Interviewer: The target is a bacterial MmcQ/YjbR family DNA-binding protein: MPRDIAGDLARLALSLPETQQRETWGEQTFRVQDKIFLTLSPDGALASLRTTMEQQTELIAMDPTSFSVAPYTGRFGWVLVHLATVDPDLVGEFVVAAWRRTAPRRVVASYERATVDGEDTGRVGRRRSL

The starting design is a 70-residue minibinder: SMKKFSPEEIDRFADEIYDVYLSSDDDDEEEILDADEALQYLYWSVTYGSGEAYRMAKRILAKILRRRAA

Folding the sequences together gives this model.
């Protein structure tokens, strides 16, 4: 069975706090507090991701077959992704990065705390060994 | 049927959105994200020939400009 990269990206995006999926003109859009950070084309062949201009440049240099400047939005860092050829782990990392850049700071802080909660970094809850 | 857009009209509108984006206060994250969204709807209006996507892009830009004027 061919890998369903578009489906994998959708599931990843929806696993992120406060992310909602909404269909808009046949594209699937993924939004945090109604702000879009990922789109999937109707046929599942293309994605677009909100990245920085620096990230866009790096991704295109790394894999120009899979990454290109998105039409119009590319001037502000969006990248177009060809899902048939892309490294799925790489694009997954950038889905999370796009969400992190788009979500409210409080939402990101809560997520970051949960992902590093195995370290003793809390301001409360750890009793001193006295 | 779907609305047809002249390339010149689209380019002028894209320039308006770009000007907002470039002139936004770095601290106004909501305005920056709104400009980004307006550009996304403009992309959809061109890609799918959607007059509704075009009107949404216009509505978002108008919202930004009203807030600036207030």
């Amino acid at each position: 069975m061919p890998r369903d990269i578009a489906g994998d990206l959708a599931r990843l995006a929806l696993s992120l706090p406060e992310t909602q999926q909404r269909e808009t003109w046949g594209e699937q859009t993924f939004r945090v507090q109604d702000k879009i950070f990922l789109t999937l084309s109707p046929d599942g062949a293309l994605a677009s991701l909100r990245t920085t201009m620096e990230q866009q440049t790096e991704l295109i240099a790394m894999d120009p077959t899979s990454f290109s400047v998105a039409p119009y939005t590319g001037r502000f860092g969006w990248v177009l992704v060809h899902l048939a050829t892309v490294d799925p782990d790489l694009v997954g990392e950038f889905v999370v990065a796009a969400w992190r850049r788009t979500a409210p700071r409080r939402v990101v802080a809560s997520y970051e705390r949960a992902t590093v909660d195995g370290e003793d970094t809390g301001r409360v809850g750890r009793r001193r060994s006295l | 049927s779907m609305k047809k857009f002249s390339p010149e009209e689209i380019d002028r509108f894209a320039d308006e959105i770009y000007d907002v984006y470039l002139s936004s206060d770095d601290d106004d994250e909501e305005e920056i994200l709104d400009a980004d969204e307006a550009l996304q709807y403009l992309y959809w209006s061109v890609t799918y020939g959607s007059g509704e996507a075009y009107r949404m892009a216009k509505r978002i830009l108008a919202k930004i400009l009203r807030r600036r004027a207030a």

How does it sit?

Designer: Every structure and binding outcome here is computed, not measured. The binder's second helix supplies most of the interface, setting acidic side chains against the target's R31, K35, R50 and R105. Its first helix lies against target Y72, R75 and F76, while a loop and the third helix help cover target W25. Each mutant is compared with the reference, the best design so far.

Interviewer: What happens with Y41D, V46Y and Y48M?

Designer: These second-helix residues touch target W25, Y72 and E27 respectively, Y48 through a hydrogen bond. Together the mutations are predicted to impair binding severely. The mutant cannot be placed reliably, so contacts offer no explanation.

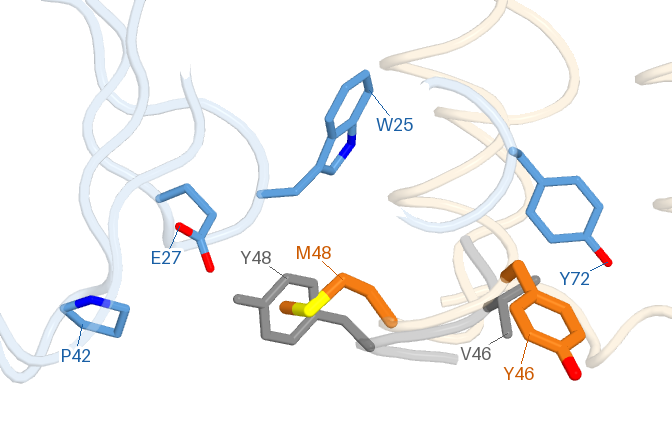
Binder mutations Y48M and V46Y, with old side chains gray, new ones orange, and target W25, E27, P42 and Y72 blue. In every panel, a dashed line is a polar contact in that particular model; the text counts only contacts that most of the models share.

Interviewer: And D15Y, L39H and Q40S?

Designer: D15, in the first helix, grazes target R75. In the second, L39 rests against target Y72, T73 and F76, and Q40 against T73. Predicted binding is greatly impaired, and without a dependable pose the cause stays open.

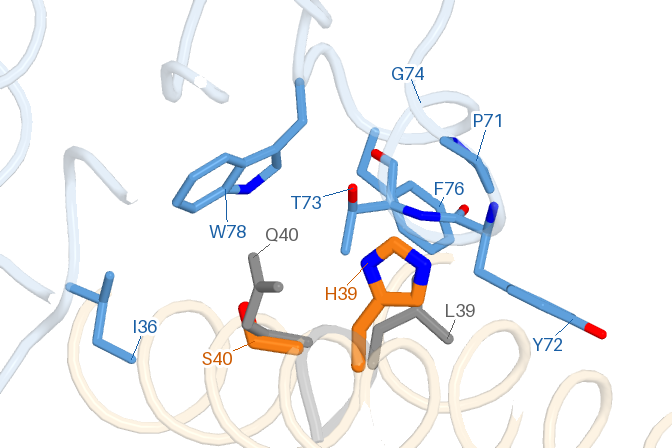
L39H and Q40S, overlaid on the earlier pose, near target Y72, T73 and F76.

Interviewer: What about Y41L with S50G?

Designer: Y41 and the loop residue S50 both touch target W25. The pair is predicted to impair binding sharply. The pose is uncertain, though a smaller side chain and a looser loop might cover that tryptophan less well.

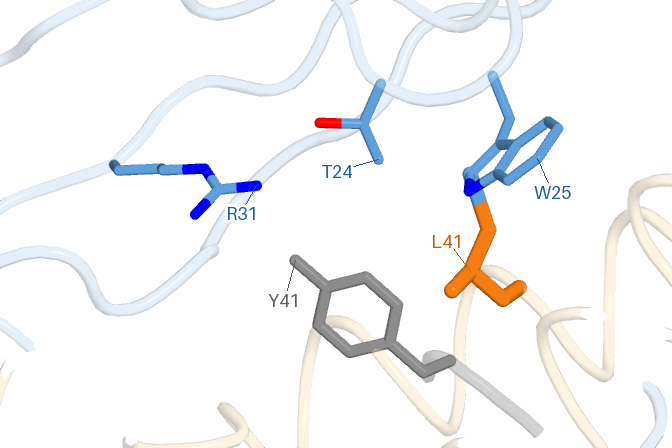
Y41L beside target T24, W25 and R31.

Interviewer: How do I10V, L33A and W44F fare?

Designer: I10, in the first helix, meets target Y72. In the second, L33 meets target K35 and T102, while W44 spans T24, W25, E27, T29 and I36 and hydrogen-bonds to E27. This mutant is predicted to impair binding. No reliable pose emerges, but all three side chains shrink, so lost packing is plausible.

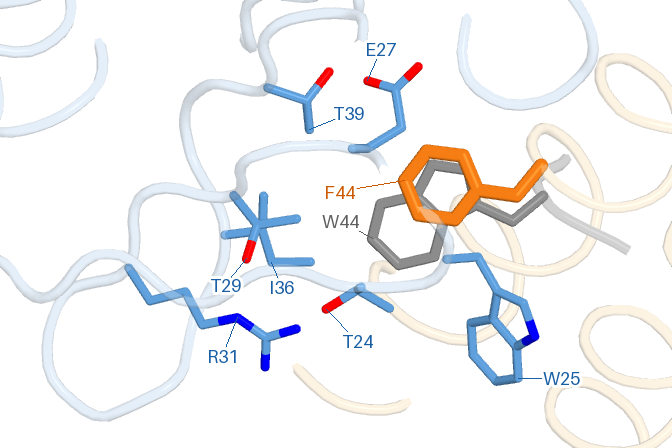
W44F among target T24, W25, E27, T29 and I36.

Interviewer: Suppose D34E accompanies V46Y?

Designer: Binder D34 forms a salt bridge with target K35, and V46 touches target Y72. The prediction is impaired binding, with no trustworthy placement. Both mutants containing V46Y lose ground, but neither isolates it.

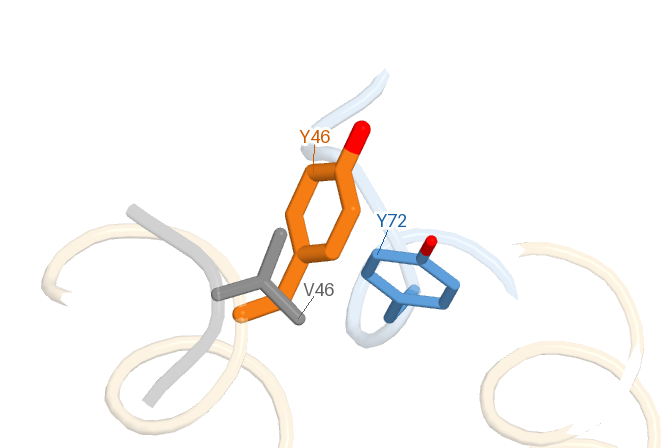
V46Y next to target Y72.

Interviewer: What do Y18D and L39R do?

Designer: Y18, in the first helix, hydrogen-bonds to the backbone of target Y72 and leans on R75 and F76, adjoining L39's patch. They are predicted to impair binding. The geometry is unresolved, although new charges may suit this largely aromatic surface poorly.

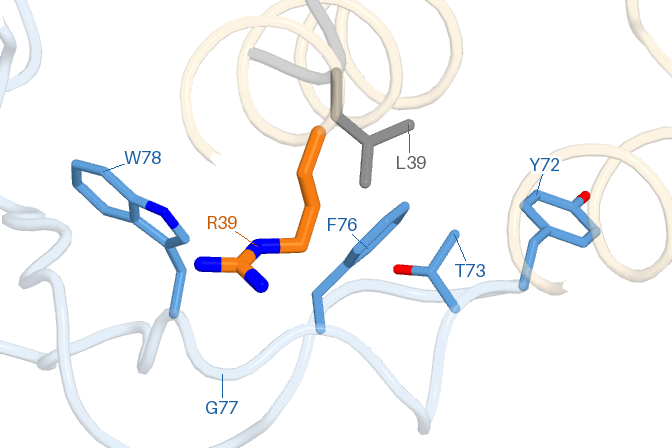
L39R near target Y72, T73, F76 and W78.

Interviewer: And D36E with A70Q?

Designer: D36, in the second helix, forms a salt bridge with target R50 and a hydrogen bond with W78. A70, at the binder's end, has no lasting contact. This pair is predicted to improve binding and becomes the reference. E36 keeps both bonds and reaches target F76, while binder Y48 gains contact with W25. Q70 makes no steady contact either, so the longer acid is the likelier contributor, though it isn't tested alone.

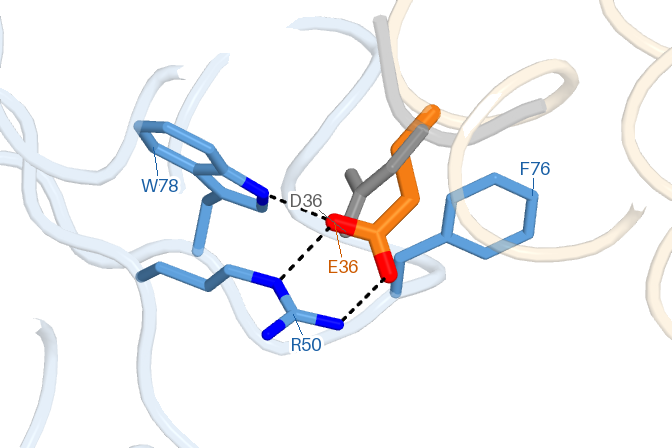
D36E with target R50, F76 and W78.

Interviewer: From there, what about D34E, L39F and S50L?

Designer: D34 pairs with target K35, L39 touches target Y72, T73 and F76, and S50 now hydrogen-bonds to target W25. Binding is predicted to be impaired. F39 adds contact with target R75, but E34 loses the salt bridge and L50 touches W25 without the hydrogen bond. Those polar losses may outweigh the added packing.

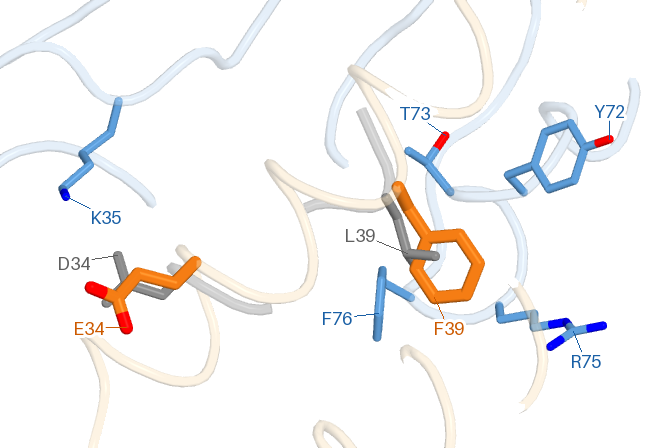
L39F and D34E with target K35, Y72, R75 and F76.

Interviewer: What comes of E36W and L39Q?

Designer: E36 engages target R50, F76 and W78, and L39 shares F76. The combination is predicted to impair binding. Its pose is unclear, but tryptophan cannot form the salt bridge to R50, which may matter.

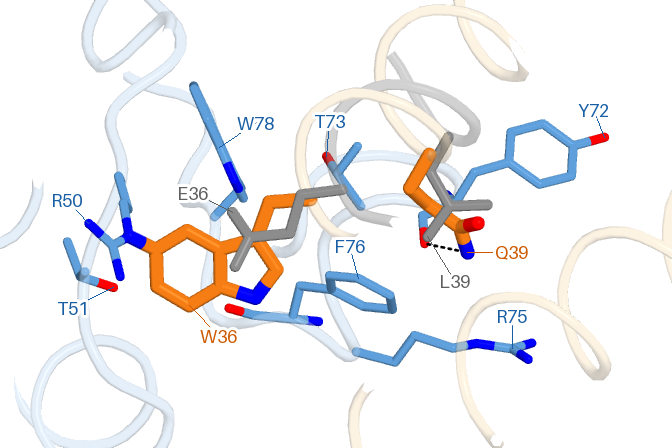
E36W and L39Q near target R50, Y72, F76 and W78.

Interviewer: And E37M alone?

Designer: In the reference, this second-helix glutamate only brushes target K35. Methionine is predicted to impair binding, despite making contact with target I36. A negative charge may be useful near this basic surface even without a steady salt bridge.

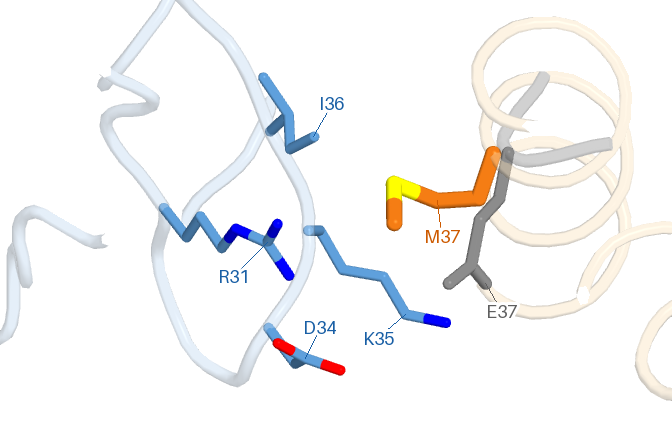
E37M beside target R31, K35 and I36.

Interviewer: What does L39S do?

Designer: L39 still lies against target Y72, T73 and F76. Serine is predicted to improve binding greatly, and this mutant becomes the reference. S39 keeps only F76, but binder I17 now reaches F76 too, and Q40 meets T73. A small side chain probably lets its neighbours settle closer. That fits the losses with histidine, arginine, phenylalanine and glutamine here, although each came with other mutations.

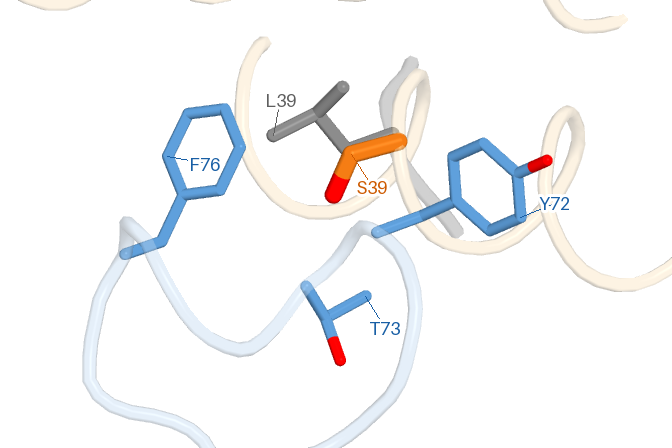
L39S against target Y72, T73 and F76.

Interviewer: How about I17L, L42F and E52R?

Designer: There is one in each helix, touching target F76, Y72 and W25 respectively. A large impairment of binding is predicted. L17 and F42 keep their partners, but R52 leaves W25. Binder Y18 also loses F76, and L33 loses K35 and R50, although E37 gains a salt bridge to K35. The interface may shift unfavorably as a whole.

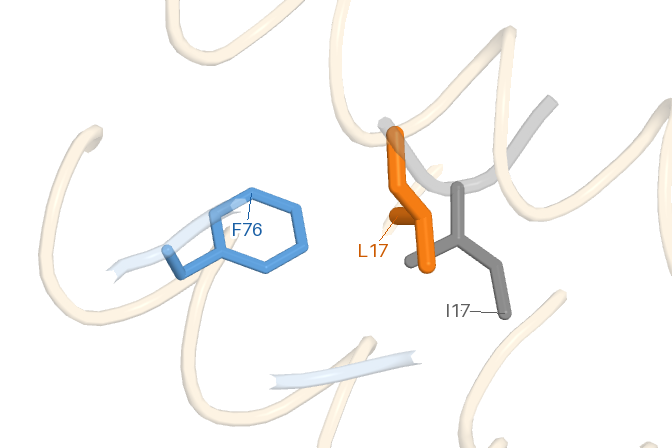
I17L beside target F76.

Interviewer: And I17G, L42K and V46I?

Designer: I17 touches target F76, while L42 and V46 both meet target Y72. These are predicted to impair binding heavily. No pose is dependable, but glycine could weaken the first helix, and lysine puts charge into a hydrophobic contact.

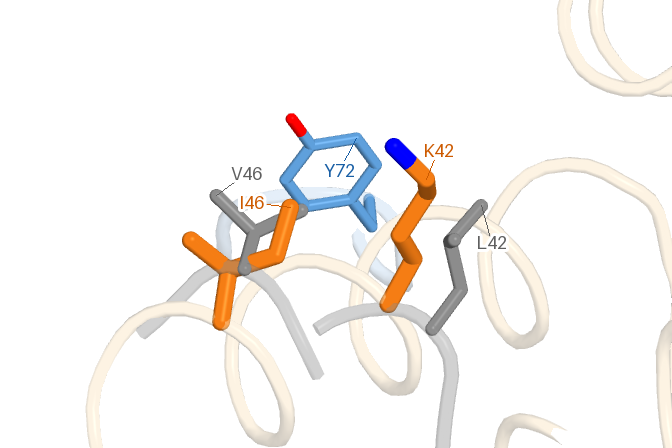
V46I and L42K, overlaid on the earlier pose, near target Y72.

Interviewer: What follows from Y21V with W44Y?

Designer: Y21, in the first helix, meets target F76. W44 covers target T24, W25, E27 and T29, hydrogen-bonding to E27. Modelled binding is strongly impaired. V21 still touches F76, while Y44 loses T29 and the hydrogen bond. Both replacements may be too small, and their effects cannot be separated.

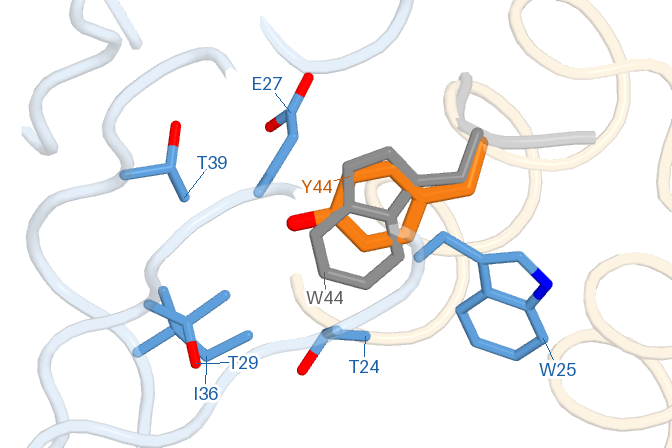
W44Y among target T24, W25, E27 and T29.

Interviewer: What about E30D, E37D and Y43S?

Designer: All lie in the second helix. E30 skims target K35, E37 now skims target R31 and I36, and Y43 rests on target P71 and Y72. The trio is predicted to improve binding and is carried forward. D37 gains a salt bridge with target R50 and a hydrogen bond to the I36 backbone, while D30 and S43 make only glancing contact. Binder D11 and Y21 gain hydrogen bonds to the target, though E36 loses its side-chain bond to W78. The shorter acid at 37 may fit better, but no mutation can take sole credit.

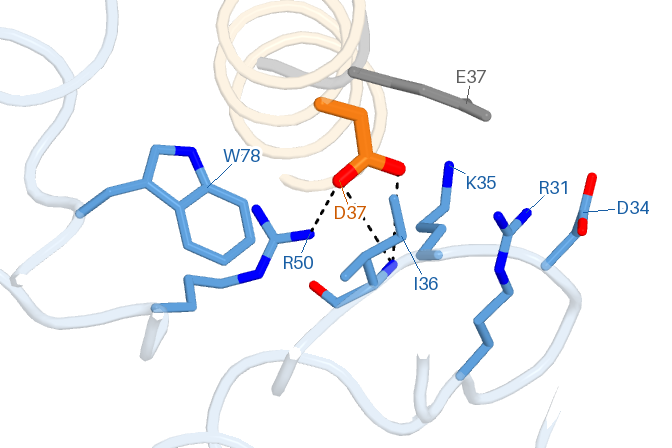
E37D with target R31, K35, I36 and R50.

Interviewer: And Y21L?

Designer: Y21 now both lies against target F76 and hydrogen-bonds to its backbone. Leucine is predicted to impair binding. It keeps the contact but cannot make that bond, and binder D11 loses its bond to Y72 as other contacts rearrange. Tyrosine's reach and hydroxyl seem useful, consistent with the valine mutant.

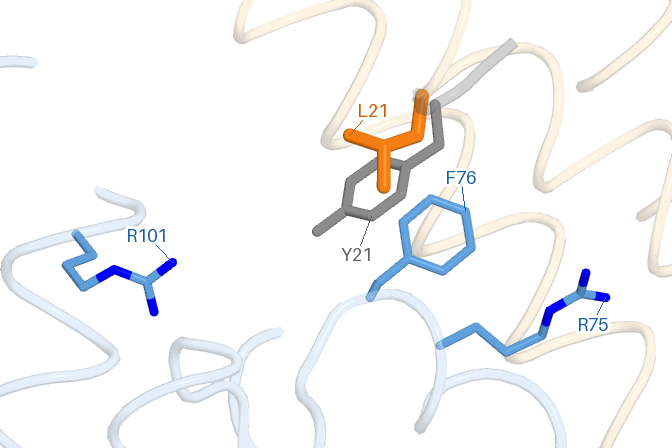
Y21L near target R75, F76 and R101.

Interviewer: Which design comes out best overall?

Designer: The one carrying E30D, D36E, E37D, L39S, Y43S and A70Q. Its interface is confidently modelled, and it is predicted to bind far better than the start: SMKKFSPEEIDRFADEIYDVYLSSDDDDEDEILDAEDASQYLSWSVTYGSGEAYRMAKRILAKILRRRAQ

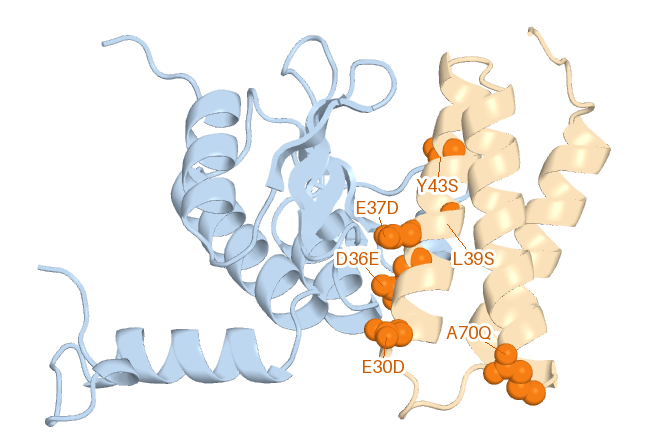
The final complex, with the target pale blue, the binder pale orange, and side chains that differ from the start as orange spheres.

Interviewer: So what does this target want from a binder?

Designer: The predictions favor acids along the second helix, facing the target's basic residues: E29 for R105, D34 for K35, E36 for R50 and R101, and D37 for R50. Their length seems to matter as well as their charge.

They also favor covering the target's aromatics. Binder I17, Y18 and Y21 surround F76, while I10, A14 and V46 meet Y72. Binder W44, Y48, S50, E52 and A53 gather around W25, with W44 also spanning the neighbouring strands.

The clearest lessons come from single mutations: prefer a small serine to leucine at 39, keep tyrosine at 21, and keep an acid at 37. More tentatively, the combined mutants argue against shrinking W44, replacing S50, or putting charges in place of the hydrophobic contacts around target Y72 and F76.